Scientist: The target is the divalent-cation tolerance protein CutA: MEYIVIFATTPIEDGKKIAKHLIEGKTAVCVNVIPKVYSIFWWEGKIEECDEALLVIKTEKTRLDEVINSIKDIHPYEVPEIIAVSIIGGNKKYLDWLTESLAL

The starting nanobody, numbered sequentially along its chain, is: EVQLVESGGGLVQPGGSLRLSCAASGFTIRGNTTIGWVRRAPGKGEELVARIHPFSGTTSYADSVKGRFTISADISKNTAYLQMNSLRVEDTAVYYCAKFRRLMPGGFITVEYWGQGTLVTVSS

The predicted pose of the binder on its target:
Amino acid sequence: MEYIVIFATTPIEDGKKIAKHLIEGKTAVCVNVIPKVYSIFWWEGKIEECDEALLVIKTEKTRLDEVINSIKDIHPYEVPEIIAVSIIGGNKKYLDWLTESLAL
Amino acid sequence: EVQLVESGGGLVQPGGSLRLSCAASGFTIRGNTTIGWVRRAPGKGEELVARIHPFSGTTSYADSVKGRFTISADISKNTAYLQMNSLRVEDTAVYYCAKFRRLMPGGFITVEYWGQGTLVTVSS
């Protein structure tokens, strides 16, 4: 089984709610919510800055499209940041738990 | 075709109440739909009155209406509402339902679709 971490940013007030939505929908097993990050980015030729929440979403690679679609269905941005990286390894018991939880 | 149709405006005395409705067609109000109200008073520009993000229940209000106005959405009726209590003469304006968009973080929250407006007059 291949596992991934998905990073997504949200408005601060939506982070926990979106995280719960993903868990309740069984597209992800564990979501950490970092309640405040500083987002610094280029926008229309200028450097912009704002506060956001950051979701750290753990799931199986096969769930990536489901997670993306689930976030897009409720996210207040038209183009939300949703990016994935591979988990190349980890605590076997934790990773086994991810698979078992999605199978229920 | 997207349409936003407002109703519930009219003449009311100071201290009174009105409930505005905004029936949407051509799209479905869903969890990700930011919808709300903008008003235009005589001699003034546009003022964002209230908006709601239905999934999160997150609301935003102009300082001038905070504590007096309440926005809500009923997804089953594809309709947003603005409950206006303790109305004042300065609340007199044309109220427009609006579907908002926000492209990315740091981007503007702008109006994607406007309703035709409903007049609210607060006077003795």
């Amino acid at each position: 089984m291949e596992y991934i971490v998905i990073f997504a940013t949200t408005p601060i007030e939506d982070g926990k709610k979106i995280a719960k939505h993903l868990i309740e929908g069984k597209t992800a097993v564990c979501v950490n919510v970092i309640p405040k990050v500083y987002s610094i980015f280029w926008w229309e030729g200028k450097i912009e800055e704002c506060d956001e929440a950051l979701l750290v979403i753990k799931t199986e690679k096969t769930r990536l499209d489901e997670v993306i679609n689930s976030i897009k269905d409720i996210h207040p941005y038209e183009v939300p940041e949703i990016i994935a990286v591979s988990i190349i390894g980890g605590n076997k018991k934790y990773l086994d738990w991810l698979t078992e939880s999605l199978a229920l | 075709e997207v349409q936003l149709v407002e109703s519930g405006g009219g003449l009311v005395q100071p201290g009174g109440s009105l409930r505005l409705s905004c029936a949407a067609s051509g799209f479905t109000i869903r969890g990700n739909t930011t919808i709300g109200w903008v008003r235009r008073a005589p001699g003034k520009g546009e003022e964002l009155v209230a908006r709601i993000h239905p999934f999160s229940g997150t609301t935003s209000y102009a300082d001038s209406v905070k504590g007096r106005f309440t926005i809500s959405a009923d997804i089953s009726k594809n309709t947003a509402y603005l409950q206006m209590n303790s109305l004042r003469v300065e609340d007199t304006a044309v109220y427009y339902c609006a579907k908002f968009r926000r492209l990315m973080p740091g981007g503007f929250i702008t109006v994607e679709y406007w309703g035709q407006g409903t007049l609210v007059t607060v006077s003795s």

Colleague: Every structure and binding outcome here is computed rather than measured.

Scientist: What does G31P/F55L do to the nanobody?

Colleague: It is predicted to weaken binding. Proline restricts a flexible backbone position in CDR1, while leucine replaces an aromatic ring in CDR2. Neither this variant nor the starting design has a reliable placement on CutA, so contacts cannot explain the difference. The starting design remains the current lead.

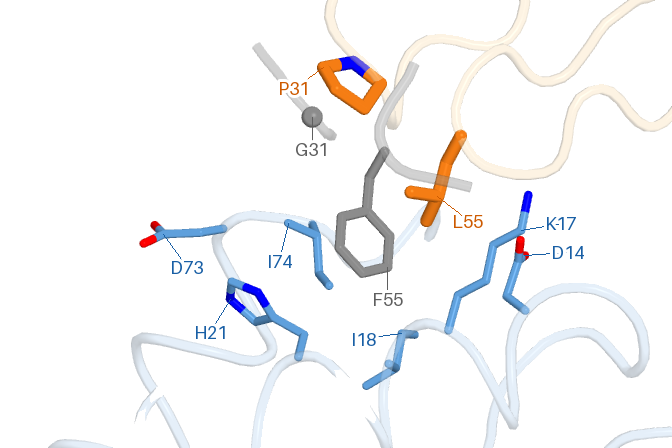
Binder edits F55L and G31P are shown with target D14, K17, I18, H21, D73 and I74, with old side chains gray, new ones orange and target residues blue. Throughout, dashed lines are the polar contacts of just the one model drawn; the text follows the consensus of the predictions, so the two can differ.

Scientist: How about R101Y/G106R, both in CDR3?

Colleague: This pair is also predicted to weaken binding. It moves a positive charge along the loop, adds a ring at 101 and gives up a flexible glycine. Where these side chains would meet the target is uncertain.

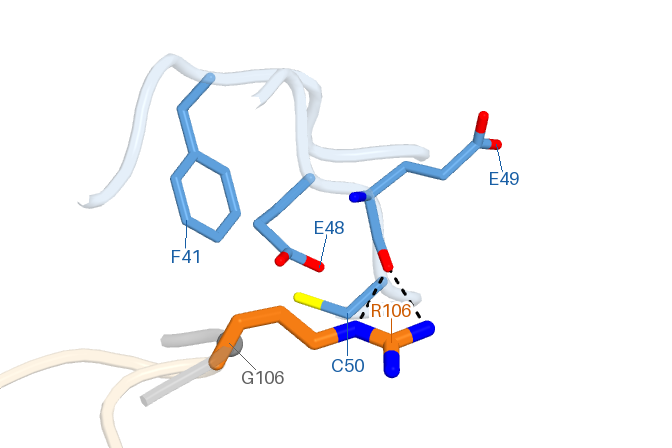
Binder edit G106R appears with target F41, E48, E49 and C50.

Scientist: And S56F/R102P?

Colleague: Weaker binding is predicted. A small hydroxyl side chain in CDR2 becomes a bulky ring, and CDR3 loses both a charge and a backbone NH that could donate a hydrogen bond. Without a dependable pose, neither change can be singled out.

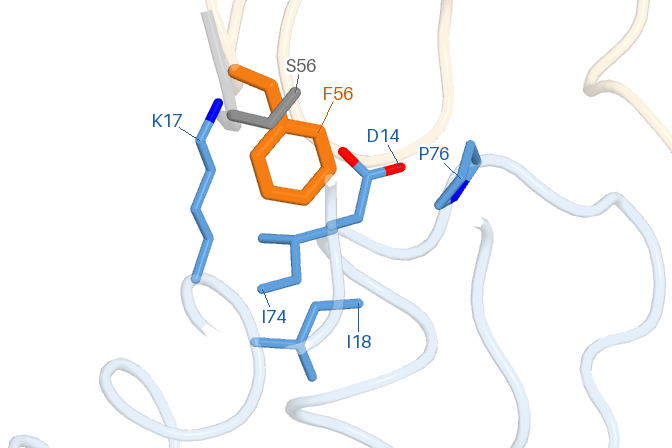
Binder edit S56F is shown with target D14, K17, I18, I74 and P76.

Scientist: What happens with F55S/S56N?

Colleague: These edits are expected to weaken binding. They leave two neighboring CDR2 positions polar, removing a large hydrophobic surface. That surface might matter, but there are no trustworthy contacts to confirm it.

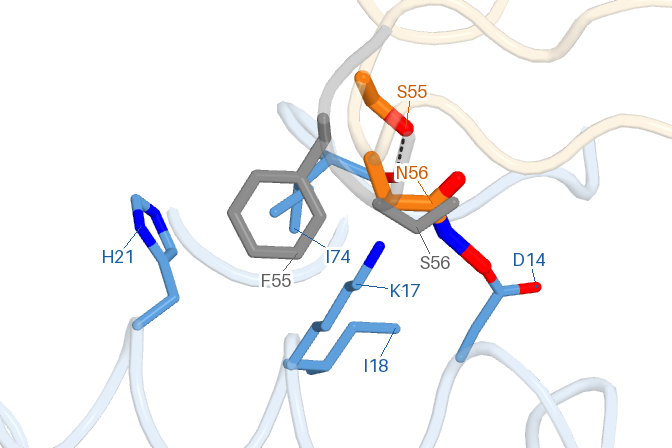
Binder edits F55S and S56N appear with target D14, K17, I18, H21 and I74.

Scientist: What about F55G/M104L?

Colleague: Binding is predicted to weaken. Glycine removes the side chain at 55 and loosens CDR2, while a branched leucine replaces the pliable methionine in CDR3. The binding geometry remains unresolved.

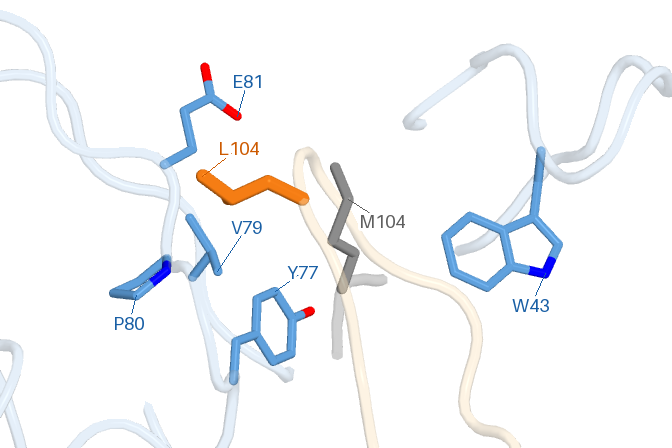
Binder edit M104L is shown with target W43, Y77, V79, P80 and E81.

Scientist: How does S56K/P105D fare?

Colleague: It is predicted to weaken binding relative to the starting design. CDR2 gains a positive charge, and CDR3 trades a rigid proline for a short acidic side chain. Neither charge can be assigned a target partner with confidence.

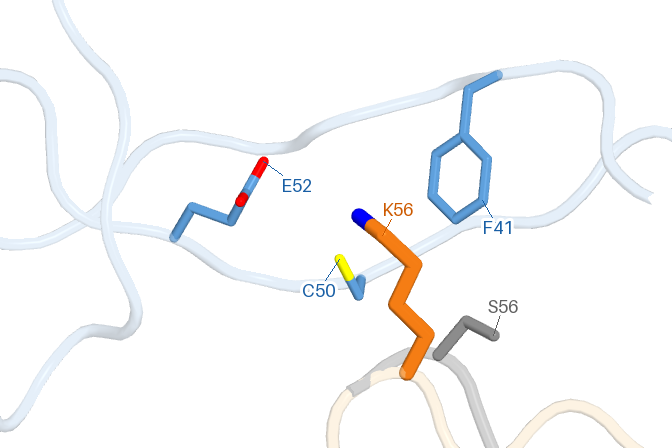
Binder edit S56K is shown with target F41, C50 and E52, with the old binder laid onto the new pose.

Scientist: And N32R/S56I?

Colleague: The prediction is weaker binding. Two small polar residues give way to a long, charged arginine in CDR1 and a hydrophobic isoleucine in CDR2. The model is too uncertain to separate the effect of bulk from that of polarity.

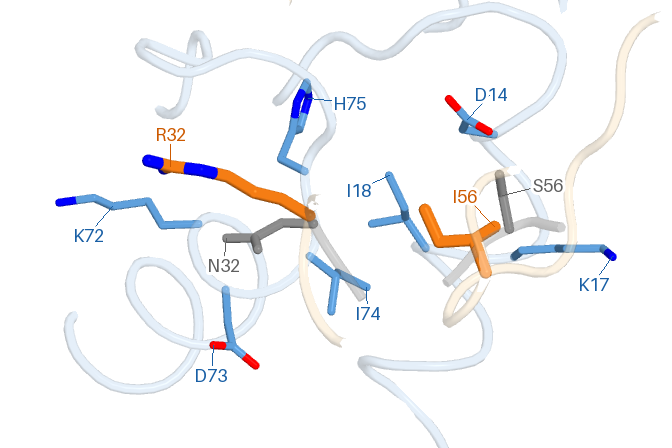
Binder edits N32R and S56I appear with target D14, K17, K72, D73 and I74.

Scientist: What does N32H/F55Y do?

Colleague: It too is expected to weaken binding. Histidine puts a ring in place of the CDR1 amide, and tyrosine adds a hydroxyl to the CDR2 ring. These are fairly conservative edits, and no reliable interface accounts for their cost.

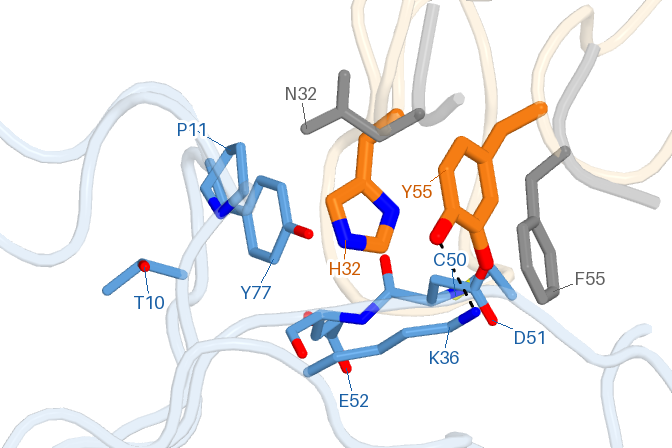
Binder edits N32H and F55Y are shown with target P11, K36, C50, E52 and Y77, with the old binder overlaid on the new pose.

Scientist: How about F55L/G107D?

Colleague: Predicted binding weakens. Position 55 stays hydrophobic but loses its flat ring, while aspartate adds charge to CDR3 and narrows its backbone freedom. The placement is again too doubtful to supply a reason.

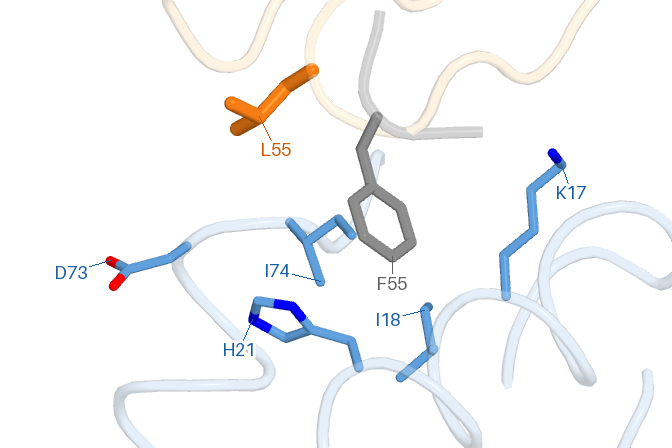
Binder edit F55L appears with target K17, I18, H21, D73 and I74.

Scientist: And F55V/L103I?

Colleague: Together they are predicted to weaken binding. Both new side chains branch next to the backbone, with valine shrinking the CDR2 residue and isoleucine reshaping the CDR3 one. Their packing against CutA cannot be established.

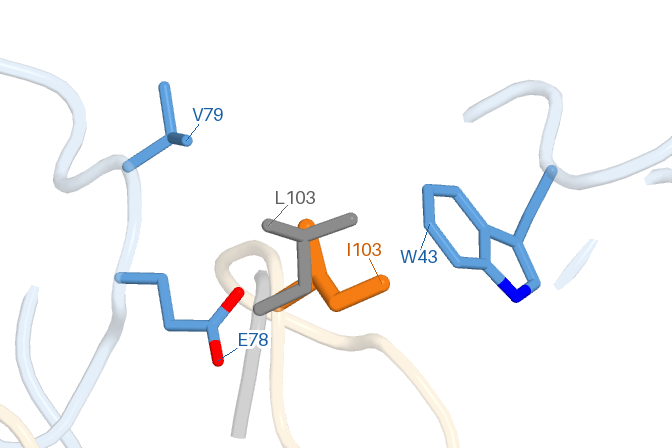
Binder edit L103I is shown with target W43, E78 and V79.

Scientist: What comes of N32T/H53L?

Colleague: Binding is expected to weaken. Threonine keeps the CDR1 position polar with a shorter reach, whereas leucine removes the hydrogen-bonding ability of the CDR2 histidine side chain. The uncertain poses leave open whether any bond is lost.

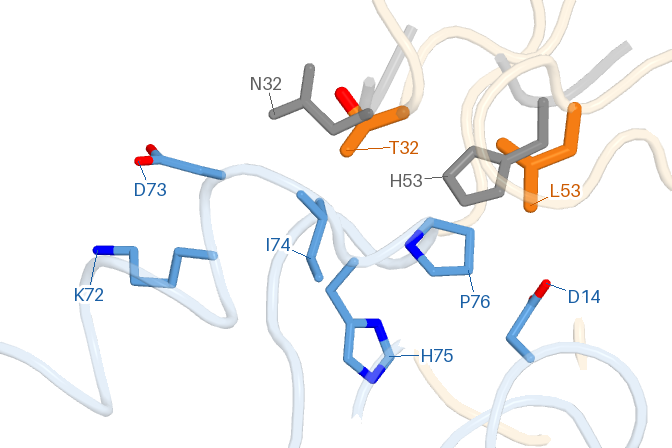
Binder edits N32T and H53L appear with target D14, K72, D73, I74, H75 and P76.

Scientist: What about F55K/P105W?

Colleague: That variant is predicted to weaken binding, so the current lead is still the starting design. CDR2 exchanges a ring for a positive charge, and CDR3 gains a large indole. There is no settled pose to explain the result.

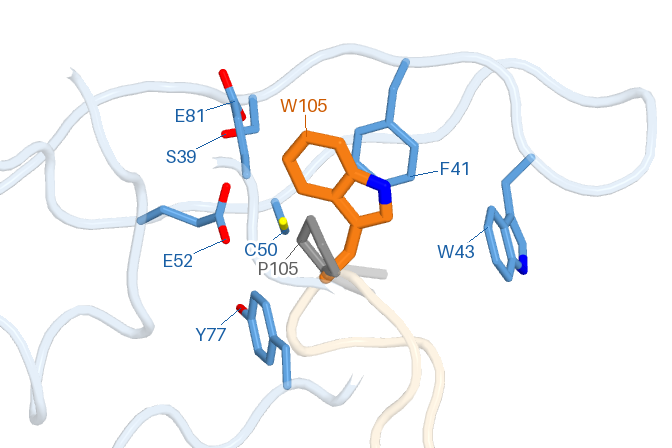
Binder edit P105W is shown with target F41, W43, C50, E52, Y77 and E81.

Scientist: And G57E/P105K?

Colleague: This pair is predicted to strengthen binding greatly, and it becomes the current lead. The nanobody now has a credible pose. Its K105, in CDR3, lies against target F41, C50, E52 and Y77 and forms salt bridges with target E52 and E81. Lysine suits such a site because its hydrocarbon stem can rest on aromatic rings while its charged tip reaches the acids.

Binder E57, in CDR2, makes no lasting contact with CutA. That suggests lysine drives the gain, although the two edits are not tested separately.

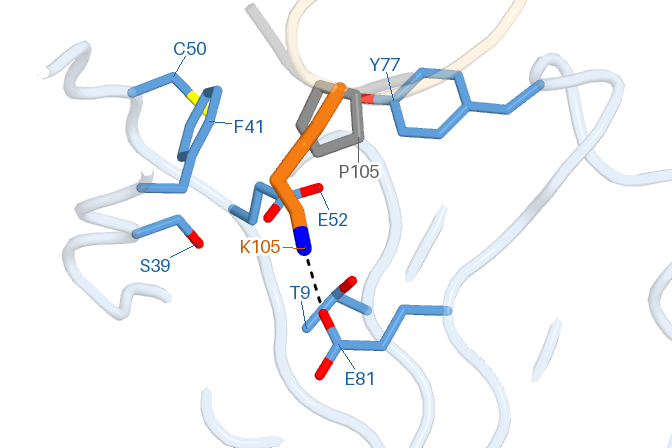
Binder edit P105K appears with target T9, S39, F41, C50, E52, Y77 and E81.

Scientist: With those carried forward, what does H53S/R101H do?

Colleague: It is predicted to weaken binding sharply and is dropped. Binder H53 hydrogen bonds to the backbone of target I74 and rests against P76, and the smaller serine keeps neither contact. In CDR3, histidine still touches target E78, but offers a hydrogen bond where R101 makes a salt bridge.

Elsewhere, binder R30 gains a salt bridge to target D73, and binder L103 gains packing against target V79. These apparently fail to cover the losses, though either edit could bear most of the cost.

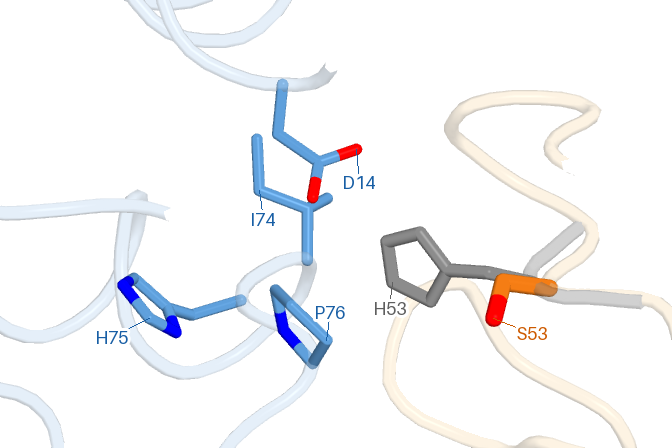
Binder edit H53S is shown with target D14, I74, H75 and P76.

Scientist: How does T34I/L103V compare with the current lead?

Colleague: It is predicted to strengthen binding, and both edits are kept. In CDR1, T34 has no persistent target contact, whereas isoleucine reaches target P76, a good nonpolar partner for it. In CDR3, valine preserves the backbone hydrogen bonds that L103 makes with target E78 and V79. Such pairing can survive a shorter side chain, and valine generally favors an extended backbone. The gain could come from the new packing, that backbone preference or both.

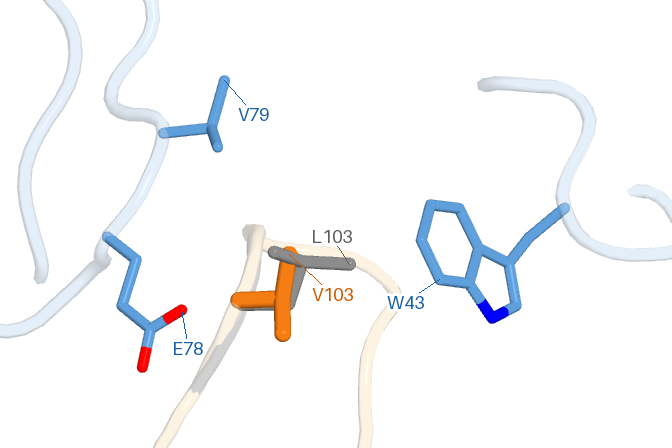
Binder edit L103V appears with target W43, E78 and V79.

Scientist: What about M104I/K105P in CDR3?

Colleague: Much weaker binding is predicted, so the current lead stands. Binder M104 contacts target W43 and V79, while isoleucine contacts F41 and W43. Proline at 105 still sits against target F41, E52 and Y77 and also touches C50, but it loses lysine's salt bridges to E52 and E81 and its hydrogen bond to target T9. The likely lesson is that packing alone does not satisfy this acidic site, though the edit at 104 may contribute.

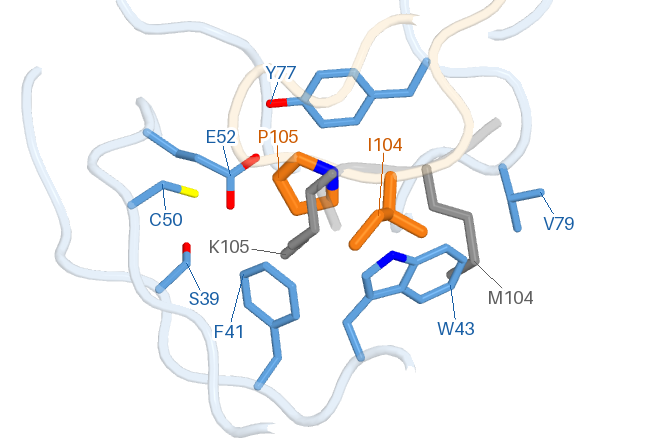
Binder edits K105P and M104I are shown with target F41, W43, C50, E52, Y77 and V79.

Scientist: And R102I/K105E, in the same loop?

Colleague: This is expected to weaken binding greatly and is not kept. Like arginine, isoleucine at 102 leans on target Y77 and pairs its backbone with target E78. Glutamate at 105 retains the packing against target F41, E52 and Y77, but places a negative charge beside E52 and E81. Turning attraction into repulsion is the most plausible cause, although removing the arginine's charge could also matter.

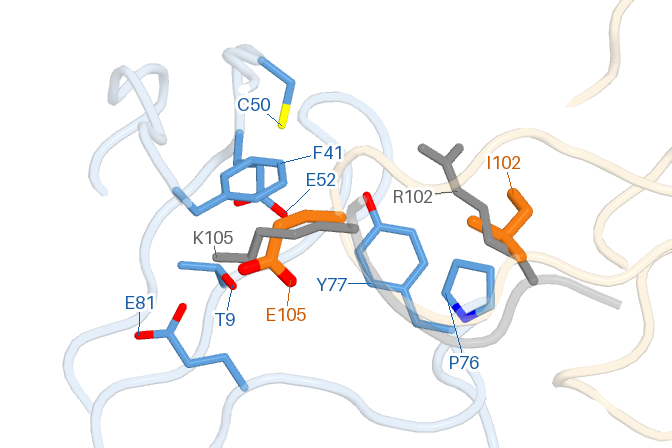
Binder edits K105E and R102I appear with target T9, F41, E52, P76, Y77 and E81.

Scientist: What does P54V/G107D do?

Colleague: It is predicted to strengthen binding and becomes the current lead. Position 54, in CDR2, has no stable target contact before or after. In CDR3, G107 only grazes target W43, and aspartate holds no steady contact at all.

The other changes are at neighboring residues. Binder V103 now meets target W43, and binder F108 meets W43 and E48, while binder M104 loses target V79 and binder K105 loses its hydrogen bond to target T9. CDR3 may be settling differently, but direct contacts do not explain the gain. G107D also appears in the earlier variant with F55L, where predicted binding weakens, so it cannot simply take the credit.

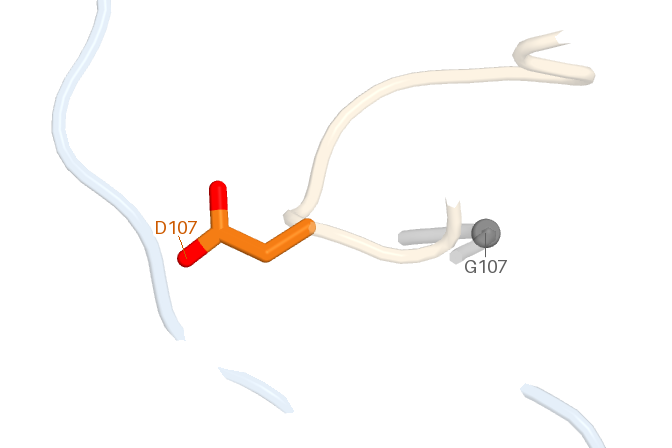
Binder edit G107D is shown with the old binder laid onto the new pose and no target residue near enough to draw.

Scientist: How about G106A/F108Y?

Colleague: Predicted binding is essentially unchanged, and the current lead stays. Binder G106 only brushes target F41 and C50, whereas alanine, with its added methyl group, packs against F41 and W43. However, tyrosine at 108 loses phenylalanine's contacts with target W43 and E48, and binder V103 also loses W43. The gains and losses within CDR3 may roughly cancel.

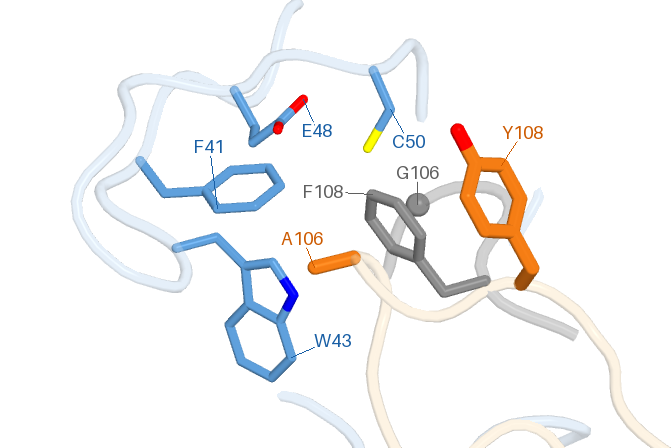
Binder edits G106A and F108Y appear with target F41, W43, E48 and C50.

Scientist: Which design is best overall?

Colleague: The one carrying T34I/P54V/G57E/L103V/P105K/G107D. It has a confidently modelled interface and is predicted to bind far more strongly than the starting design. Its sequence is: EVQLVESGGGLVQPGGSLRLSCAASGFTIRGNTIIGWVRRAPGKGEELVARIHVFSETTSYADSVKGRFTISADISKNTAYLQMNSLRVEDTAVYYCAKFRRVMKGDFITVEYWGQGTLVTVSS

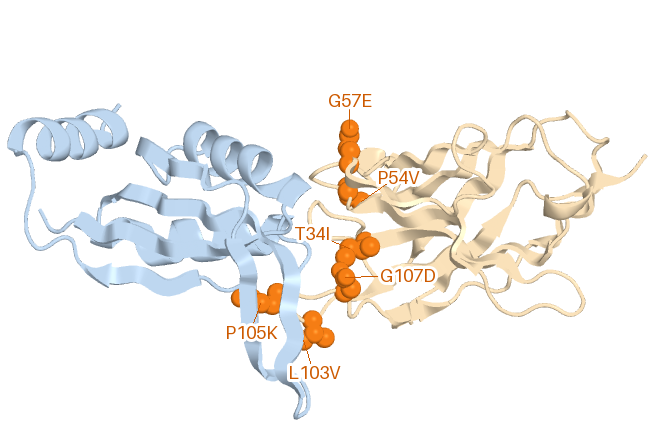
The whole final complex is shown with the target pale blue, the binder pale orange and side chains that differ from the start as orange spheres.

Scientist: What does this target want from a binder?

Colleague: The predictions most clearly favor a long, positively charged side chain at binder position 105, where lysine lies along target F41 and Y77 and pairs with E52 and E81. Nearby, they favor binder R101 forming a salt bridge with target E78, and the backbone of binder R102 and V103 bonding to target E78 and V79. Hydrophobic binder residues V103, M104 and F108 cover target W43.

In the other loops, binder I34 and H53 meet target P76, with the histidine also bonding to the backbone of target I74. The ring of binder F55 rests against target K17, I18, H21 and I74. Small polar residues complete that patch: binder N32 bonds to the backbone of target K72 and D73, and binder S56 and T58 bond to target D14. This may explain why every variant altering 32, 55 or 56 has weaker predicted binding.

The predictions argue against an acid or a proline at binder position 105, against giving up H53 and R101, and against replacing F55 or enlarging S56. Because every variant pairs two edits, each preference for a single position remains an inference.